# Mutating a minibinder against an AraC/XylS-type protein

## The starting design

The target was an HTH araC/xylS-type domain-containing protein from Pseudomonadota, possibly a single domain of it, and the binder was a 91-residue minibinder.

Target sequence: MIRFINCFRRRADVSPEEFRRHWSDPQFAALVERIVKATGAKRSTRNLSLQLPDINERLMQERGQEEPFDAVLEYWWDNARDLMAALGSPEGEKLLAEMRRLQESFVDFPRSRAFFTEAN

Starting binder sequence: SYFEIYEKLTERFEKALEEMLERVDLSEREASRVENEAWIILFRLKLYAKALAEKGYTDEEIAEKAEELYERILEEVERVVEEEARRHARR

Structure prediction before any mutation:
Amino acid sequence: MIRFINCFRRRADVSPEEFRRHWSDPQFAALVERIVKATGAKRSTRNLSLQLPDINERLMQERGQEEPFDAVLEYWWDNARDLMAALGSPEGEKLLAEMRRLQESFVDFPRSRAFFTEAN
Amino acid sequence: SYFEIYEKLTERFEKALEEMLERVDLSEREASRVENEAWIILFRLKLYAKALAEKGYTDEEIAEKAEELYERILEEVERVVEEEARRHARR
């Protein structure tokens, strides 16, 4: 099982409430569903960080960690072959570009992270 | 188009990888890990072909250059398979 994990930070000019509105917008959900269908992803999740300022502050202090991310988007493929076929397709490329354009209005890309994992 | 060039090479690659794995003794988990790594290595070819298309190379030129990279990718993947097989033999 291969997973793409994208952790987002909101733009400085976007309030937490504005970010959550964008994250919850049906247009965003619909685009995720189109990507899942076009790429053959077996699962996707959109996870919004809880607003826990006192708890988050303690975690940062106790662990020396930076601020938590605002949200996490995940896609799952059975294996790297399926993932590469998805990323190598014209439709996959088109939809990922559309997703990037949608996210530009509320995501701070330089402060966000994306990576692939292999599940055991 | 470079998509078609890449797709044809992935079909050849699938068969070549199956043959490599048939020649070694790996567990299901070890074979799956090697397959995942092999397909990730092959994706460099798609990125290369796309870059050539963006620079204005013809499909014929892209196919020729992609074939050269493909051969190097096969050699790299063979090394990955052999290393895993050696690691397996030490268990």

All structures here were computed rather than measured, so every effect on binding should be read as a prediction.

The binder met the target with two helices. From helix 1, Y2 hydrogen-bonded to target E93, F3 lay against target G88, S89, P90 and E93, and E14 formed a salt bridge with target R81. From helix 2, N36 hydrogen-bonded to target E118 and the backbone of A80, while W39, I40 and F43 together covered target A80, R81, M84 and L87. Further along, binder K46 and K50 paired with target E93.

Each design was made from the best one so far, called the working design, and compared with it. Mutations always refer to the binder.

## Design 1: Y2R

Y2, at the start of helix 1, donated a hydrogen bond to target E93. For binding to the target, Y2R was predicted to be beneficial. The arginine formed a salt bridge with E93, although binder K50 lost its own and F3 slipped off target G88. A long, positive side chain probably suited the carboxylate better than a neutral hydroxyl did. This became the working design.

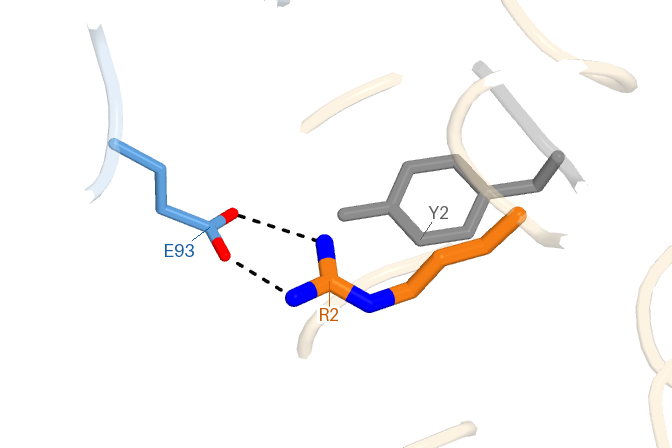
Y2R beside target E93, with the old side chain in gray, the new one in orange and target residues in blue. In every panel, a dashed line is a polar contact in that particular model; some don't hold up in repeat predictions, and the text doesn't count them.

## Design 2: N36T+F43I

In helix 2, N36 rested on target I2 and A80 and hydrogen-bonded to the A80 backbone, while F43 lay on target M84 and L87. Binding-wise, the N36T+F43I variant was impaired in the model. I43 kept the phenylalanine's partners, but T36 only grazed the target, and binder R33 lost its hold on target E118. Shorter, β-branched side chains may have lacked the reach, though either mutation could have been responsible. Neither was kept.

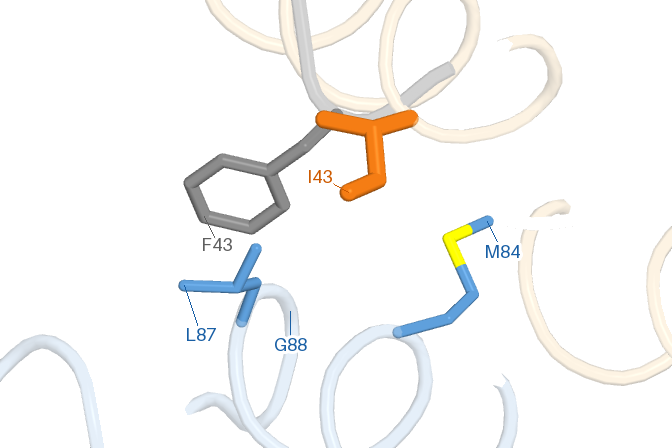
F43I with target M84, L87 and G88.

## Design 3: Y6F+R33H

Y6 in helix 1 sat against target G88, and R33 in helix 2 formed a salt bridge with target E118. With Y6F+R33H applied, predicted binding stayed flat. F6 still covered G88. H33 and binder N36 both hydrogen-bonded to E118, perhaps making up for the lost charge pair, while I40 came off target M84. The working design stayed as it was.

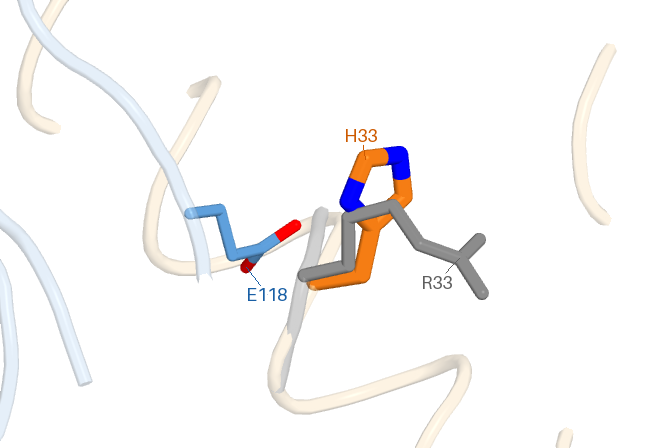
R33H next to target E118.

## Design 4: R33H+K46Y

R33 was again paired with target E118, and K46, later in helix 2, touched target G88 and formed a salt bridge with E93. With R33H+K46Y, the complex was expected to form more readily. Y46 lay across G88 and E93 and hydrogen-bonded to the latter. H33 and N36 bonded to target E118, and F3 regained G88.

Glycine leaves a flat patch that a ring can cover, so tyrosine plausibly offered both surface and a polar tip. The neutral result of design 3 also pointed toward K46Y, but neither mutation was tested alone. Both were carried forward.

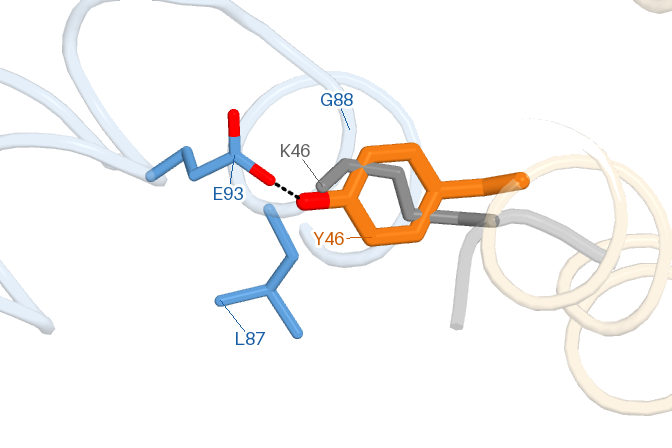
K46Y with target L87, G88 and E93.

## Design 5: K50E

In this working design, K50 of helix 2 leaned on target E93 and formed a salt bridge with it. The modelled complex bearing K50E was likely much looser than the working design's. No reliable binding arrangement emerged, so there were no new contacts to interpret. Repulsion between the new glutamate and E93 was the natural inference. K50 was retained.

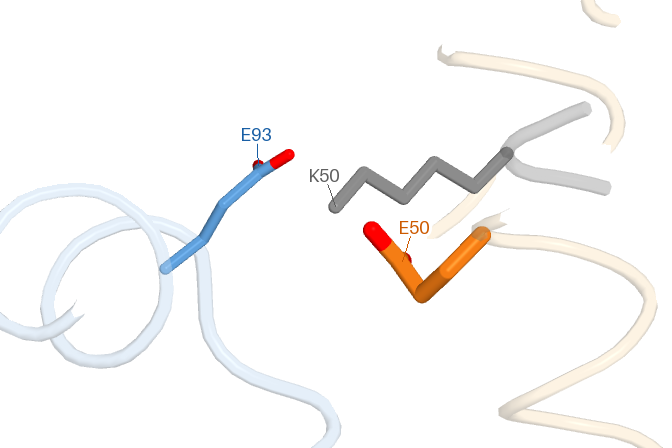
K50E and target E93.

## Design 6: W39E

W39 in helix 2 covered target A80 and R81. In terms of predicted binding, W39E was a large step backward. The glutamate touched the same residues but formed no salt bridge with R81. Farther away, binder R2 lost its pairing with target E93, and F3 left target G88 and S89. The broad ring had probably helped seat the whole binder, which a small charged group could not do. The mutation was dropped.

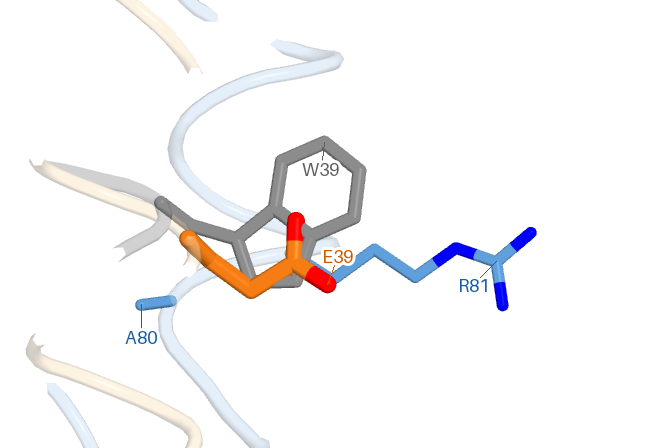
W39E against target A80 and R81.

## Design 7: Y46I

Y46 spanned target G88 and E93, with a hydrogen bond to E93. The calculations found Y46I harmful to binding. Isoleucine touched target M84 and G88 but no longer reached E93, and added contact between binder W39 and M84 did not compensate. Nonpolar bulk alone seemed insufficient where tyrosine supplied both length and a hydroxyl. Y46 stayed.

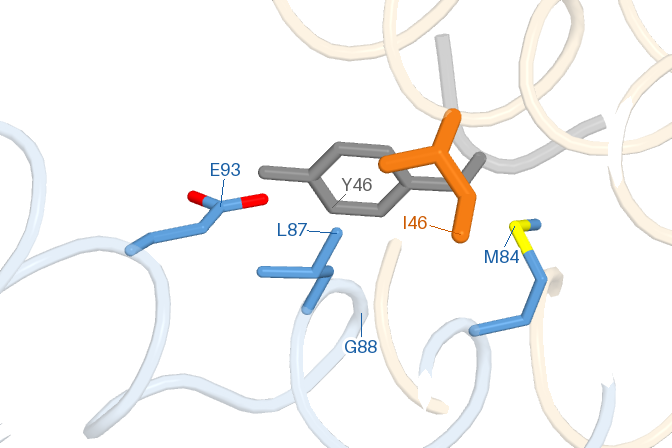
Y46I among target M84, L87, G88 and E93.

## Design 8: K50L

K50 met target E93 with both its carbon chain and its charged tip. The K50L variant showed impaired binding in the prediction. Leucine preserved the contact with E93 but could not form the salt bridge, and binder Y46 lost its hydrogen bond to the same residue. I40 gained contact with target F116, but the polar losses apparently mattered more. The working design was unchanged.

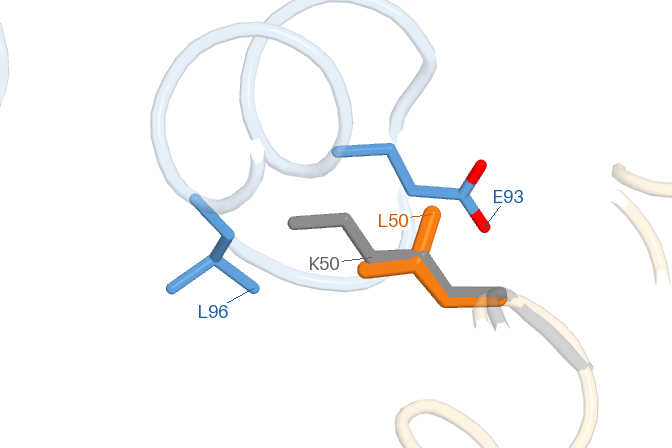
K50L with target E93 and L96, the old binder overlaid on the new pose.

## Design 9: K50N

The same lysine, paired with target E93, was next replaced by a short amide. With K50N, computed binding went down sharply. N50 scarcely reached E93, and the Y46 hydrogen bond again disappeared, despite new contacts from binder W39 and F43 to target M84 and F116, respectively. The series suggested that both reach and positive charge counted: leucine kept some contact and cost less than either asparagine or glutamate. K50N was discarded.

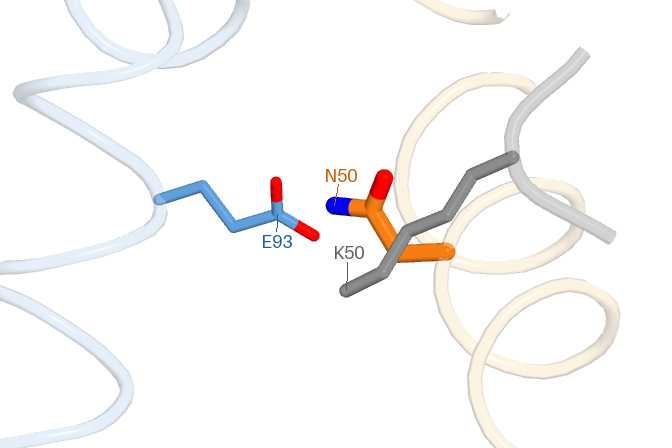
K50N near target E93.

## Design 10: R2I

Binder R2 formed a salt bridge with target E93. After R2I, the complex was predicted to form less readily. The isoleucine found no lasting partner, while binder F3 came off E93 and Y6 off target G88. Although F43 and Y46 gained contacts with G88, losing the charge pair seemed to loosen the start of helix 1. R2 was retained.

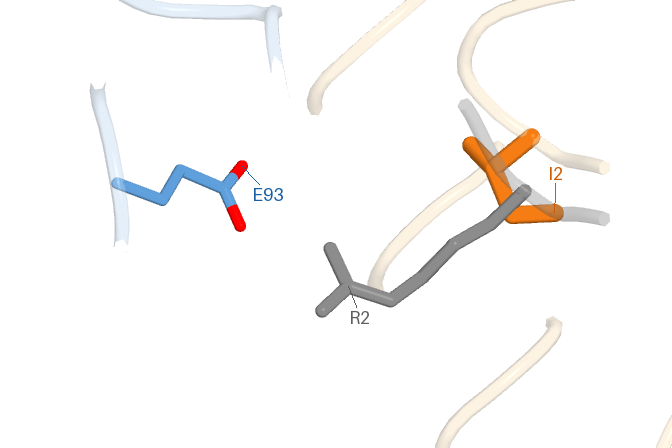
R2I and target E93.

## Design 11: F43L

F43 rested on the nonpolar side chains of target M84 and L87. The modelled complex with F43L was likely looser than with the working design. Leucine kept both partners and added target F116, and binder W39 and Y46 gained contact with M84. However, Y46 lost its hydrogen bond to target E93. The smaller side chain may have let helix 2 settle differently, at that bond's expense. F43 stayed.

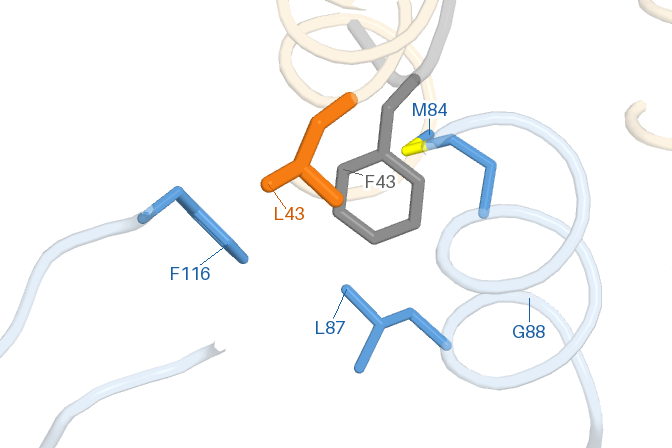
F43L with target M84, L87, G88 and F116.

## Design 12: F3K

F3 in helix 1 covered target G88, S89, P90 and E93. For predicted binding, F3K was a step backward from the working design. Despite the nearby acid, lysine made no persistent contact. Binder R2 also lost its salt bridge, Y6 left target G88 and N36 left target I2. The glycine and proline surface probably needed a flat ring more than another charge. The mutation was not kept.

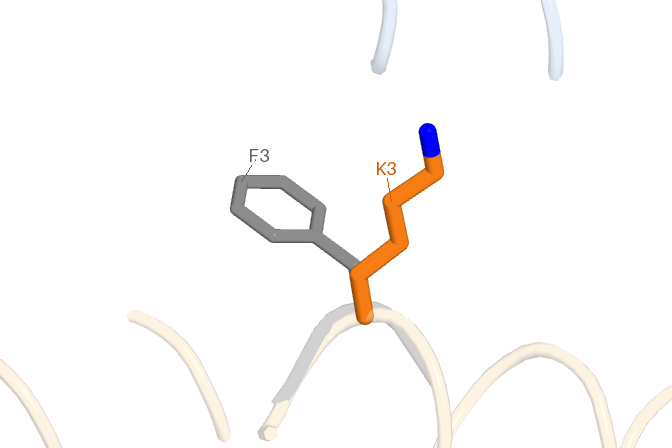
F3K, with the old binder overlaid on the new pose and no target residue near enough to draw.

## Design 13: R2Q+E14Q

R2 and E14, both in helix 1, formed salt bridges with target E93 and R81, respectively. R2Q+E14Q was predicted to be harmful to binding. Q2 had no stable contact and Q14 only brushed R81, which paired with binder E11 instead. F3 again lost target E93, and Y6 lost G88. This resembled design 10, so R2Q might have been enough to cause the decline, leaving the cost of E14Q unknown. Both were dropped.

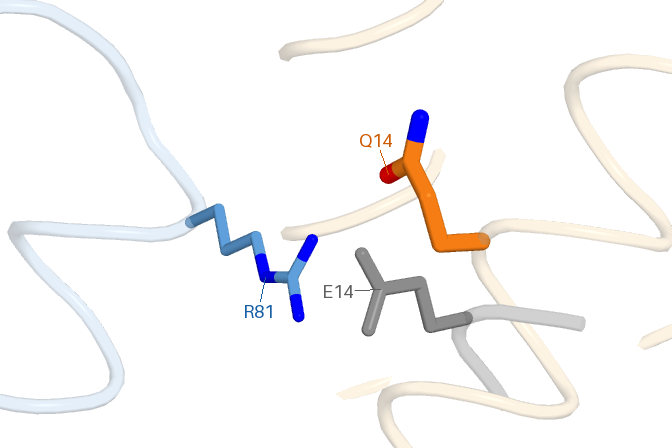
E14Q beside target R81.

## Design 14: R2Y

This mutation exchanged R2, the partner of target E93, for the starting tyrosine. Binding of the R2Y variant was computed to be impaired. Y2 did not recover its original hydrogen bond or hold any other contact, and F3 and Y6 slipped as in designs 10 and 13. With nonpolar, amide and aromatic replacements all faring worse, arginine's charge and reach looked like the useful features. R2 remained.

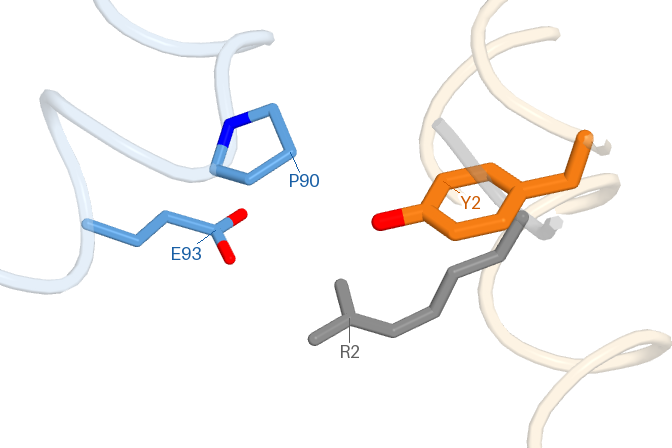
R2Y with target P90 and E93.

## Design 15: I40F

I40, in the middle of helix 2, touched target A80 and M84. With I40F applied, predicted binding went up. Phenylalanine kept those contacts and extended to I2 and F116 on the target's strands. The larger ring probably filled nonpolar space between helix and strands that isoleucine had left open, with no contacts lost elsewhere. This became the working design.

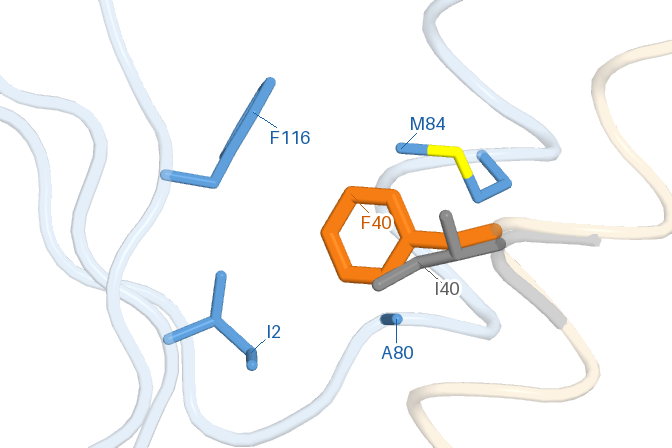
I40F among target I2, A80, M84 and F116.

## Design 16: W39Y+Y48L

W39 lay over target A80 and R81, whereas Y48, also in helix 2, had no regular contact with the target. With W39Y+Y48L, the complex was expected to form about as readily as before. Y39 covered the same residues, and L48 stayed out of the interface. Set against W39E, this suggested that another aromatic ring could stand in for tryptophan. Neither mutation was adopted.

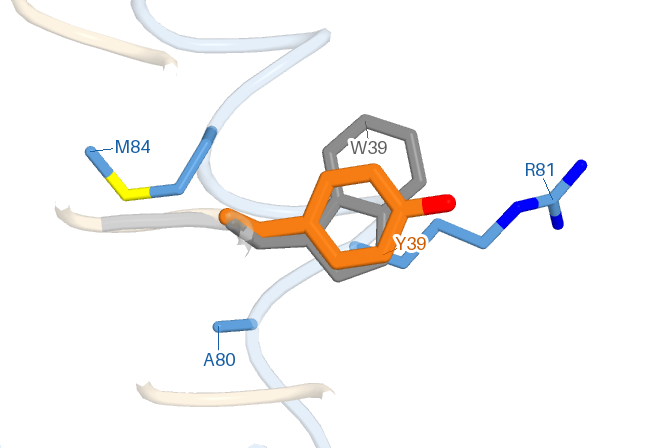
W39Y with target A80, R81 and M84.

## Design 17: F3H+T10A

F3 spanned target G88, S89, P90 and E93, while T10, further along helix 1, made no consistent target contact. The predicted complex bearing F3H+T10A was likely far looser than the working design's. H3 kept S89 and P90 and hydrogen-bonded to E93, but no longer covered G88. A10 made no contact, and binder Y6 lost a hydrogen bond to the backbone of target M84. Helix 1 may have been less well seated. The pair was discarded.

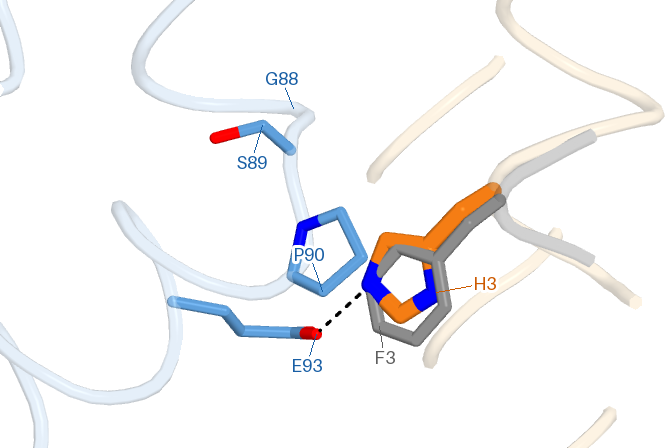
F3H from the double mutant, with target G88, S89, P90 and E93.

## Design 18: F3H

Here F3, on the same target patch from G88 to E93, was mutated alone. In terms of modelled binding, F3H was a step backward. Histidine made the same contacts as in design 17, and binder K50 stopped resting against E93. The new hydrogen bond apparently did not repay the loss of a larger, nonpolar ring. The milder decline implied that T10A had added to the cost in the pair, though its direct contacts did not explain why. F3 was kept.

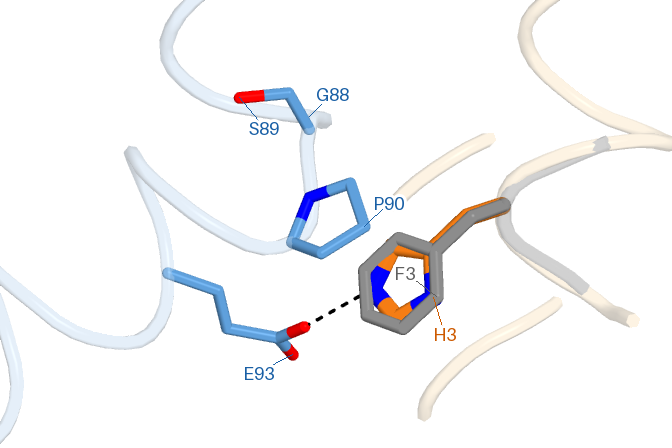
F3H alone, with target G88, S89, P90 and E93.

## Design 19: S32K

S32 in helix 2 only grazed target E118. For binding, S32K was predicted to be inconsequential. Lysine also just brushed E118 and formed no salt bridge, probably because this position did not present its charge closely enough to the acid. The mutation was not carried forward.

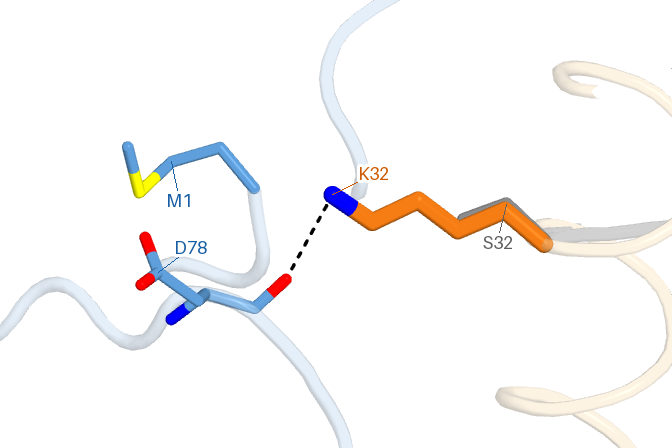
S32K with target M1 and D78.

## The final design

The best design overall was design 15, carrying Y2R+R33H+K46Y+I40F. Its predicted binding was far better than the starting design's, and its interface was modelled with confidence.

Final binder sequence: SRFEIYEKLTERFEKALEEMLERVDLSEREASHVENEAWFILFRLYLYAKALAEKGYTDEEIAEKAEELYERILEEVERVVEEEARRHARR

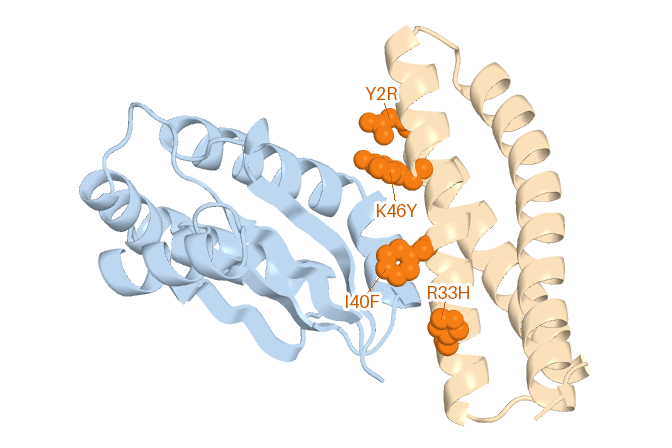
The whole final complex, with the target in pale blue, the binder in pale orange and side chains that differ from the start as orange spheres.

## What this target wants

The predictions favored aromatic cover over the target's nonpolar surface. Phenylalanine at binder position 40 bridged target A80 and M84 to I2 and F116, phenylalanine at 43 covered M84 and L87, and tryptophan at 39, or apparently tyrosine, lay over A80 and R81. Phenylalanine at 3 suited the stretch from target G88 to P90.

Around target E93, they favored long side chains that could donate hydrogen bonds: arginine at binder position 2, tyrosine at 46 and lysine at 50, although K50 only rested against E93 in the final model. Binder H33 and N36 bonded to target E118, and E14 paired with target R81, but none of these was tested alone.

The predictions argued against an acid at 39 or 50, short or uncharged replacements at 50, neutral residues at 2, lysine or histidine at 3, and smaller aliphatic side chains at 43 or 46. Added positive charge brought no predicted gain at 3 or 32, where it found no partner.